Student: What is the target, and where does the binder sit on it?

Tutor: It is ribonuclease HII from an unclassified Campylobacter, possibly just one domain of it. The site is an exposed β-strand and the helices beside it, where a 68-residue minibinder docks. All structures and outcomes here are computed rather than measured, with each sequence change judged by how a structure prediction model rates the interface.

Student: Here is the target sequence: MIGIDEAGRGAFAGPLVLAACKLKININELNDSKKLSAKKRENLYEIIKQNSDYLVVFVDNEYIDLNGIRAAYQKALGEIIEHFEKDELLFDGNTDYGMGIKTLINADEIEPCVMAASILAKVSRDNFMANLDDNLYDYKSHKGYGTKTHIEAIKIHGLSLLHRRSFCAKYSR

And the starting binder: MSRRRFIVRFRPDRESFVVAAGDPEELLDHIAPYLAEKLGVPREEVRASELEEAIELLRSYGFEVEER

Computed backbone of the complex, before any changes:
């Protein structure tokens, strides 16, 4: 079984990230449905990468604006299908975006490989956002999501090249 | 706007980037955090005047680049 999950679906800035993960070992912390702390997620991120076959796919904000969010998911899932066996895939949620893969609502709480994919997507995206050369929007804190602080920065500075204009243009001056 | 669509893959880290870019600096900007973090290449050291030059430059750093 190969788990898939995403991060950044609703963010105002930065990429949509999908990850796929096939675990090579049992990682006990992934069988616990309890919410993981940010520090615990970062530690597990390294363990998962060392003990799985995985792929992380970043879909940039310009692609999302040009083609729409549905096409962004389809493109990222297409990369995963080229890397892994399609009939072994399980995507967290209620839609496969027409790609012909299995889905399960709350799969990240049920299947350890989907929880692993969730961690890969989340930590990879958070690291991308934290490493941006940014002195205007504070992406490290809100990871590009539409927090009050982020909206205030948009009103002052306008939209950056990393903003999803279709999601947030109404807040720019 | 005449944006072209690319898949940029870095096989050693098992990462792929789906990007839309109309010019070379736009393409490089979307990969810039990865270049700095993983390869230690400052964004300002990476310049291209044409999109094809940017593609070849990414390939020289070990990226696989496909236009789709």
């Amino acid at each position: 079984m190969i788990g898939i999950d995403e991060a950044g679906r609703g963010a105002f800035a930065g990429p949509l990230v999908l990850a796929a993960c096939k675990l090579k070992i049992n990682i006990n912390e992934l069988n616990d449905s309890k919410k993981l702390s940010a520090k615990k997620r970062e530690n597990l991120y390294e363990i998962i990468k060392q003990n799985s076959d995985y792929l992380v796919v970043f879909v940039d904000n310009e692609y999302i604006d040009l083609n729409g969010i549905r096409a962004a998911y389809q493109k990222a899932l297409g990369e995963i299908i080229e890397h892994f066996e399609k009939d072994e895939l399980l995507f967290d949620g209620n839609t496969d975006y027409g790609m012909g893969i299995k889905t399960l609502i709350n799969a990240d709480e049920i299947e350890p490989c989907v929880m692993a994919a969730s961690i890969l997507a989340k930590v990879s995206r958070d690291n991308f956002m934290a490493n941006l050369d940014d002195n205007l929007y504070d992406y490290k804190s809100h990871k590009g999501y539409g927090t009050k602080t982020h909206i205030e920065a948009i009103k002052i500075h306008g939209l950056s090249l990393l903003h999803r204009r279709s999601f947030c243009a109404k807040y720019s001056r | 706007m005449s944006r072209r669509r690319f898949i940029v893959r870095f096989r050693p880290d098992r990462e792929s980037f789906v990007v839309a870019a109309g010019d070379p600096e736009e393409l490089l900007d979307h990969i810039a955090p990865y270049l700095a973090e993983k390869l230690g290449v400052p964004r300002e050291e990476v310049r291209a005047s044409e999109l094809e030059e940017a593609i070849e430059l990414l390939r020289s750093y070990g990226f696989e680049v496909e236009e789709r």

How do they fit together?

Tutor: The binder's second strand pairs with the target's backbone at V56, F58 and D60. Around it, binder arginines form salt bridges with the target's D53, E62, E79 and E82. Each trial mutates the best design so far, which we call the reference.

Student: The first trial is A20K. The binder's A20, on the pairing strand, makes a backbone hydrogen bond to the target's D60 and rests against E62 and Y63. What happens?

Tutor: It is predicted to destabilize the complex severely, and no reliable binding mode emerges. Lysine might seem to suit the nearby acids, but there is probably too little room for it.

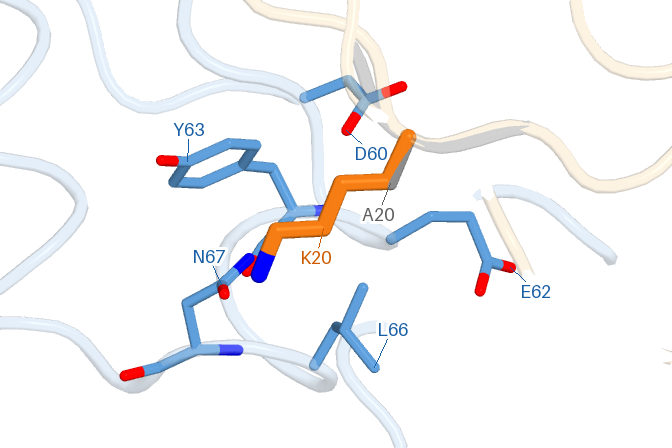
A20K laid onto the earlier design's pose near target D60, E62 and Y63, with the old side chain gray, the new one orange and target residues blue. In every panel, a dashed line is a polar contact in that particular model; the description keeps to bonds found in a majority of the models.

Student: What about E26N, in the binder's first helix? E26 has no lasting contact with the target.

Tutor: It scores above the start and becomes the reference. N26 only grazes the target's E62, so the gain may come from removing a negative charge near an acidic surface.

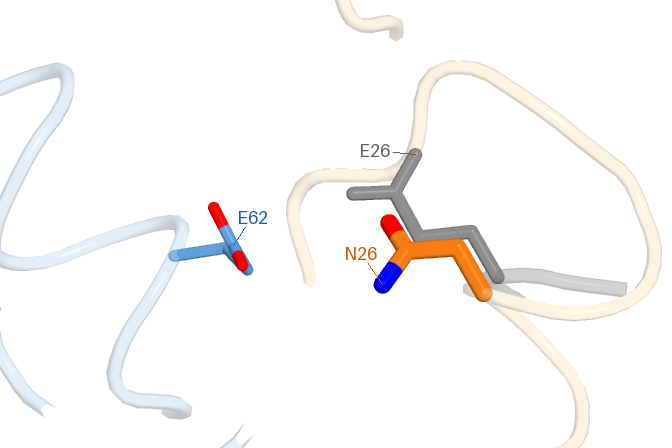
E26N beside target E62.

Student: And S16V? On the pairing strand, S16 bonds to the backbone of the target's V56 and F58, touches V57 and hydrogen-bonds to E79.

Tutor: This is a better predicted binder, so V16 is carried forward with N26. Valine keeps the backbone bonds and sits against the target's L55, V57 and E79, while binder R14 also gains contact with L55. Its strand preference and nonpolar surface plausibly outweigh the lost hydrogen bond.

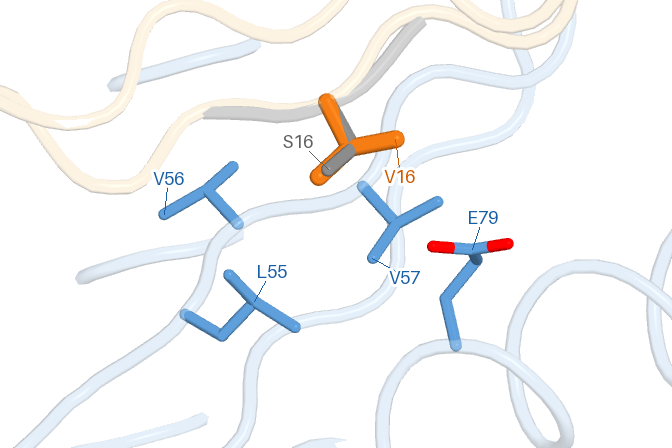
S16V among target L55, V56, V57 and E79.

Student: Suppose R3I comes with V16R. The binder's loop residue R3 forms a salt bridge with the target's E62, and V16 has the contacts you just described.

Tutor: The pair scores below the reference. I3 trades its salt bridge for contact with the target's L66. R16 gains salt bridges to E79 and E82 but leaves V57. The new charge pairs may not repay those losses, though either mutation could be responsible.

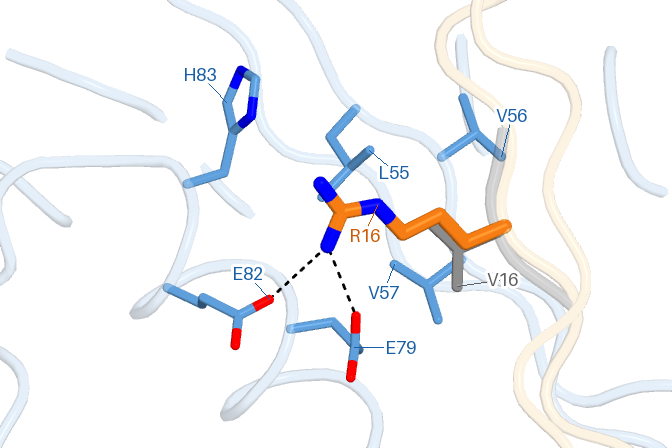
V16R with target L55, V57, E79 and E82.

Student: How about A20G with E37Q? A20 leans on the target's E62 and Y63, while E37, in the binder's first helix, hydrogen-bonds to N127 and N131.

Tutor: Together they are predicted to be very harmful. G20 keeps the backbone bond to D60 but loses both of those contacts, binder V19 leaves D60, and Q37 merely brushes N131. Glycine may leave a gap and loosen the strand, but this trial cannot separate the two mutations.

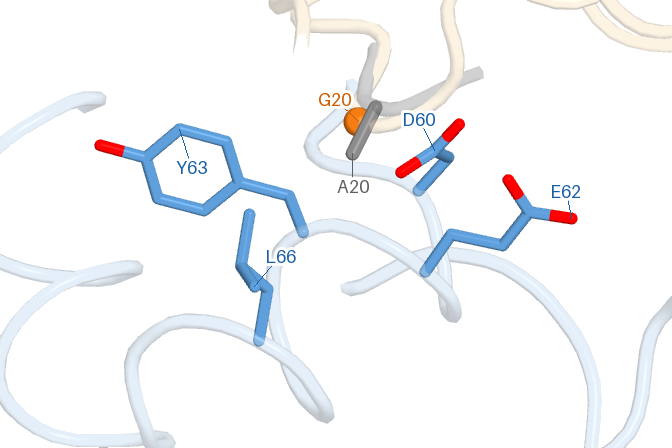
A20G near target D60, E62 and Y63.

Student: Take I7E and N26H. I7, on the binder's first strand, lies against the target's K75 and E79, and in this reference N26 hydrogen-bonds to E62.

Tutor: That makes a poorer predicted binder. E7 forms a salt bridge with K75 but also sits near the like-charged E79, and H26 touches E62 and L161. Binder V16 loses its contacts with L55 and V57. Repulsion and weaker packing could both contribute.

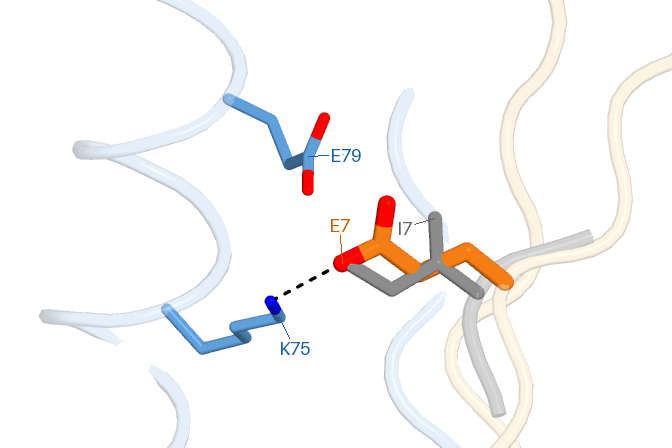
I7E beside target K75 and E79.

Student: What does R14D do? R14, on the pairing strand, forms a salt bridge with the target's D53, touches Y54 and L55, and bonds to the backbone of S52 and V56.

Tutor: It scores far below the reference. D14 retains the Y54, L55 and V56 contacts but loses those to S52 and D53. Replacing D53's positive partner with another acid is the likely cost.

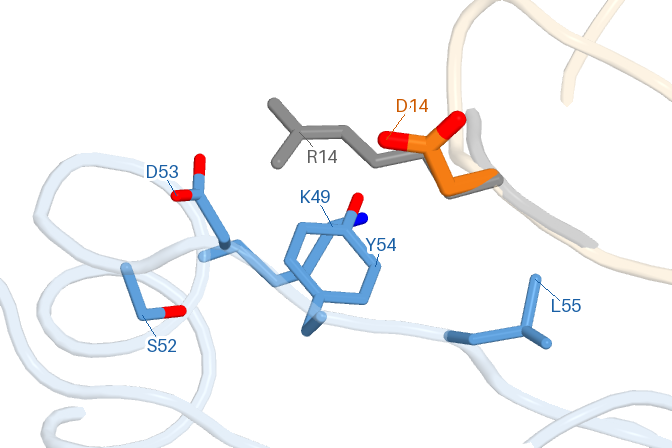
R14D near target S52, D53, Y54 and L55.

Student: Now V18M with V19R. The binder's V18 pairs with the backbone of the target's F58 and D60 and nestles against V59, Y63 and K75. V19 touches D60.

Tutor: The predicted destabilization is large, and the binder has no dependable placement. Two longer side chains may crowd the paired strands, although I cannot say which matters more.

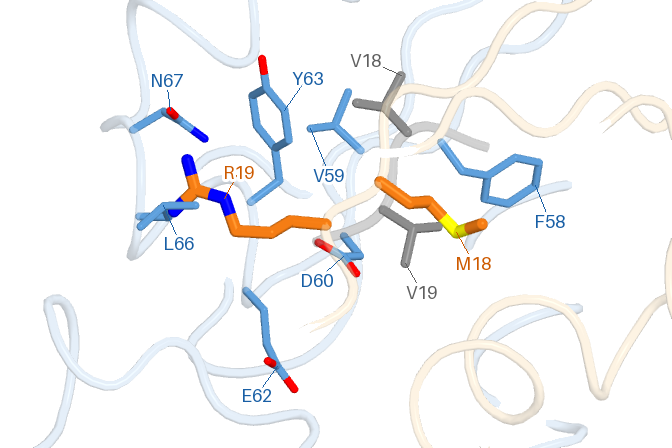
V18M and V19R laid onto the earlier design's pose near target F58, V59, D60 and Y63.

Student: And F17V alone? The binder's F17 lies against the target's F58.

Tutor: It is a much poorer predicted binder, again without a trustworthy pose. Valine suits a strand, but probably cannot replace the broad contact an aromatic ring offers F58.

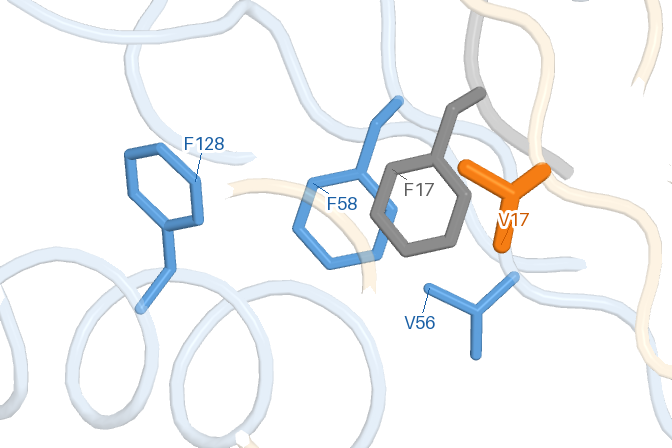
F17V near target V56, F58 and F128.

Student: What if F17Y is combined with R3E? Those binder positions contact the target's F58 and E62, respectively.

Tutor: The combination is predicted to be harmful. Y17 still meets F58, whereas E3 loses the E62 salt bridge and touches L66. Both trials that replace R3 lose that bridge and fare worse, which suggests it matters, but neither isolates it, and tyrosine's hydroxyl could carry a cost too.

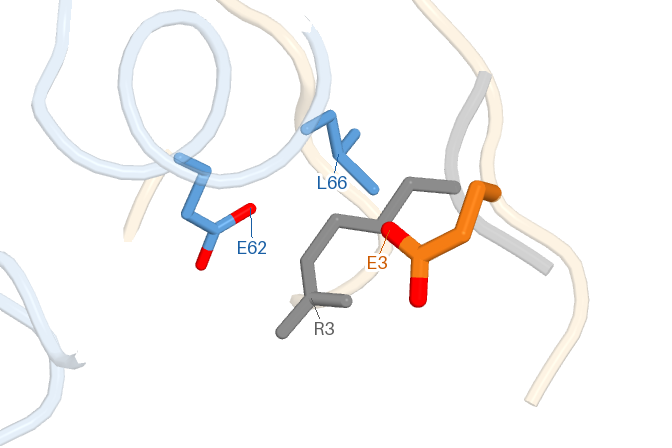
R3E near target E62 and L66.

Student: Consider E37Q with R68H. E37 bonds to the target's N127 and N131. R68, at the binder's tail, forms a salt bridge with E82 but sits near the like-charged K75.

Tutor: These are predicted to be harmless, scoring about level, and the reference stays. Q37 hydrogen-bonds to N131 and H68 to K75, so losses and gains may balance. This also points to A20G as the likelier culprit in its earlier pairing with E37Q.

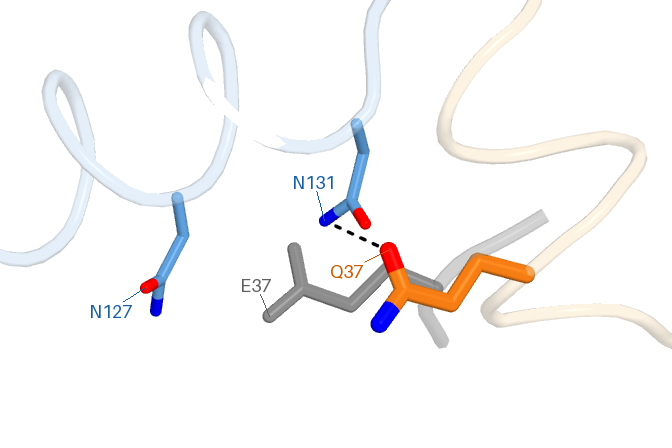
E37Q with target N127 and N131.

Student: What about D13R and H30K? The binder's loop residue D13 makes a backbone hydrogen bond to the target's Y54. H30, in the first helix, touches and hydrogen-bonds to D60.

Tutor: They are predicted to stabilize the complex, and both join the reference. K30 forms salt bridges with D60 and E62, while R13 keeps the Y54 bond despite lying near the positive K49. Binder R5 gains packing against N67, and P33 loses F128, N131 and L132. Lysine's match to the acids is an appealing explanation, but the credit belongs to the pair.

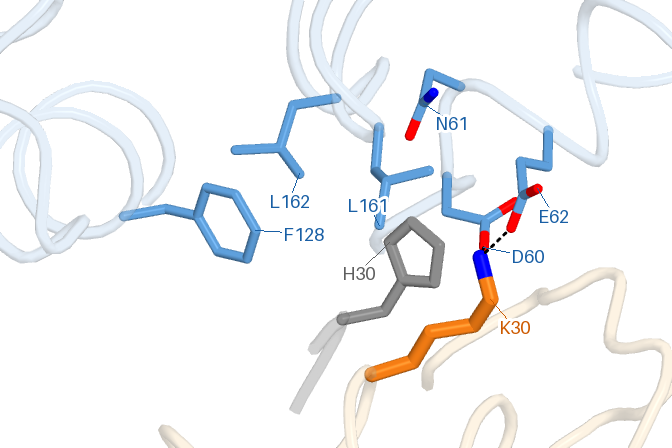
H30K near target D60, N61 and E62.

Student: And V19H by itself? The binder's V19 touches only the target's D60.

Tutor: It scores far below the reference, with no convincing docked arrangement. That single contact does not explain so large a drop. Valine may help hold the strand in shape, which would also fit the trial containing V19R.

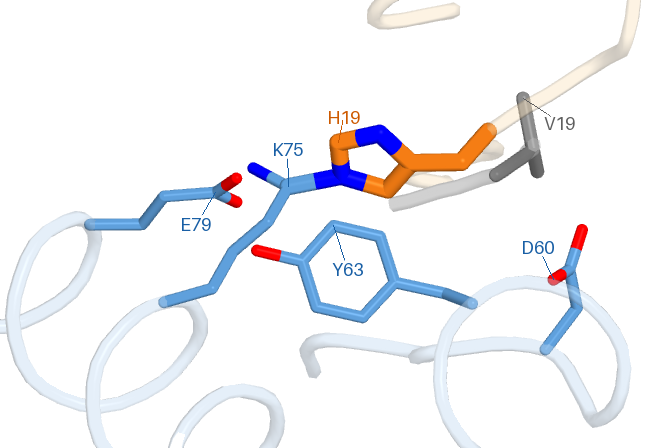
V19H near target D60, Y63, K75 and E79.

Student: Take R14K with V16P. R14 holds the salt bridge to the target's D53, and V16 rests on L55, V57 and E79. Both take part in the backbone pairing.

Tutor: This is predicted to be very harmful, and the pose becomes uncertain. Proline lacks the backbone NH needed for regular strand pairing, making it the natural suspect. Lysine keeps the charge, but its own effect is unknown.

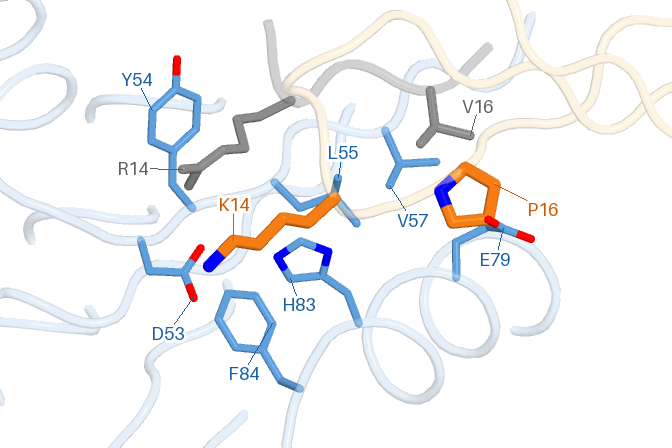
R14K and V16P laid onto the earlier design's pose near target D53, Y54, L55, V57 and E79.

Student: How does I7V fare? In this reference, the binder's I7 touches the target's E79.

Tutor: It scores about the same, so I7 stays. V7 still reaches E79, suggesting that isoleucine's extra carbon adds little there.

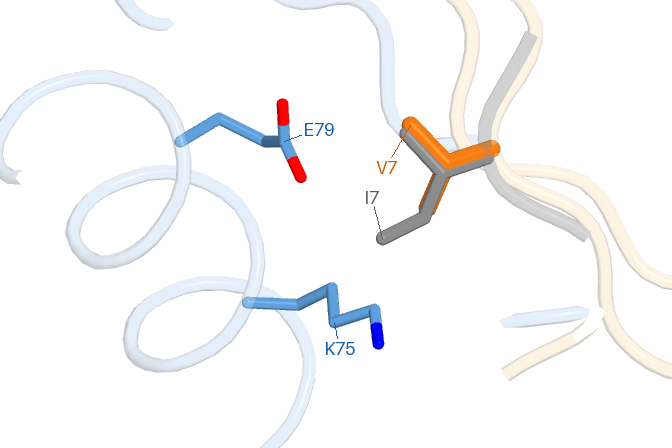
I7V beside target K75 and E79.

Student: And I7M with R13Y? I7 has that E79 contact, and R13 bonds through its backbone to the target's Y54, close to K49.

Tutor: The result is a poorer predicted binder. M7 touches K75 and E79, and Y13 keeps the Y54 bond without the like-charge pairing. Binder P33 regains its contacts, but R5 loses packing against L66 and N67, and V16 leaves L55. The binder may settle differently, though the contacts give no clear cause.

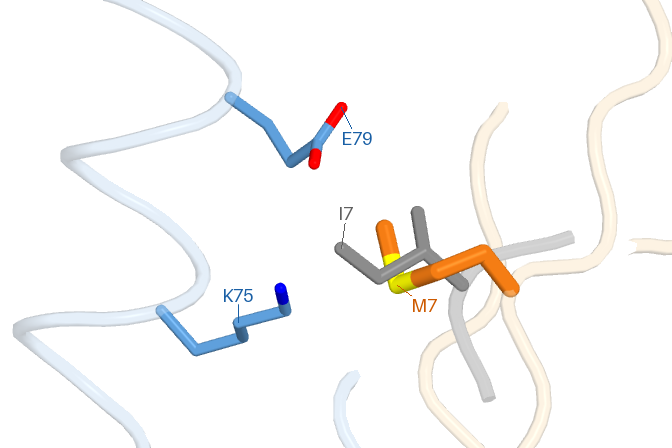
I7M beside target K75 and E79.

Student: What about V18D with E37Q? V18 sits against the target's V59, Y63 and K75, and E37 now hydrogen-bonds to N131.

Tutor: They are predicted to destabilize the complex greatly, leaving no reliable pose. Since E37Q was tolerated alongside R68H, suspicion falls on D18. A charge is probably costly in this largely nonpolar niche, and the trial containing V18M hints that shape matters too.

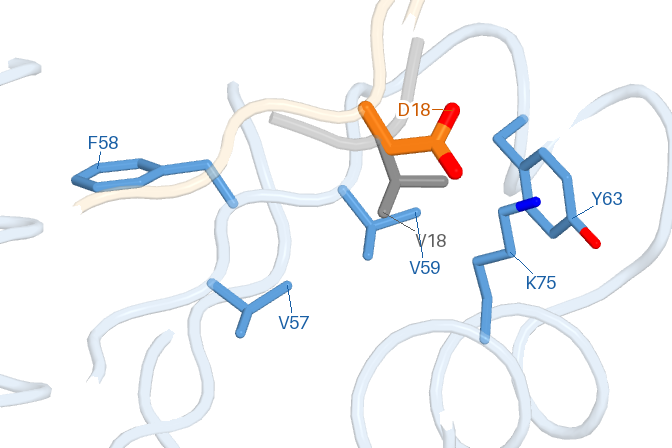
V18D near target V57, F58, V59, Y63 and K75.

Student: And A20N? A20 still bonds to the target's D60 and fits against E62 and Y63.

Tutor: It scores far below the reference. N20 keeps the backbone bond but loses the other two contacts, and binder R5 comes away from L66 and N67. With the lysine and glycine results, this suggests a space that suits a methyl group closely.

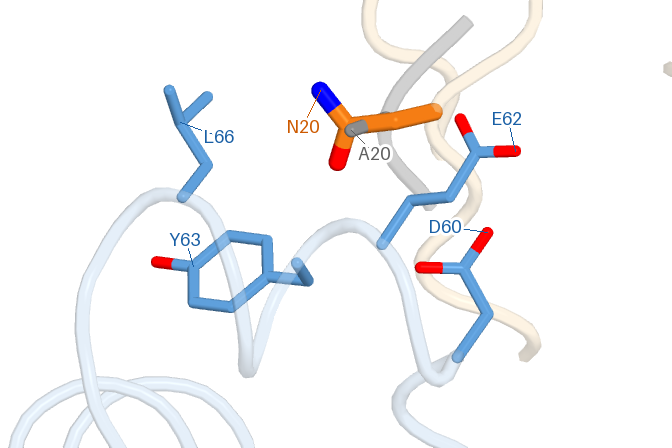
A20N near target D60, E62, Y63 and L66.

Student: Which design comes out best overall?

Tutor: The one carrying D13R, S16V, E26N and H30K. It is a far better predicted binder than the start, with a confidently modelled interface.

Its sequence is: MSRRRFIVRFRPRREVFVVAAGDPENLLDKIAPYLAEKLGVPREEVRASELEEAIELLRSYGFEVEER

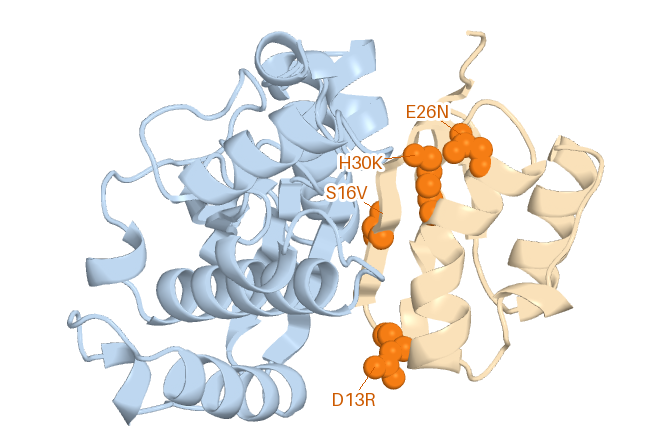
The final complex, with the target pale blue, the binder pale orange and side chains that differ from the start as orange spheres.

Student: So what does this target want from a binder?

Tutor: The predictions favor an unbroken strand paired with the target's V56, F58 and D60. Along it, they favor binder R14 facing D53, valine at 16 against L55 and V57, phenylalanine at 17 against F58, valines at 18 and 19, and alanine at 20 against E62 and Y63.

Around that strand, the best design meets the target's acids with positive side chains: binder R3 at E62, K30 at D60 and E62, and R9 at E79 and E82, though none was tested alone. Neutral asparagine is favored over glutamate at 26, and position 7 accepts isoleucine or valine. The predictions argue against acids facing acids, losing the ring at 17, and putting proline, glycine or oversized side chains into the tightly fitted parts of the strand, even where a new salt bridge looks within reach.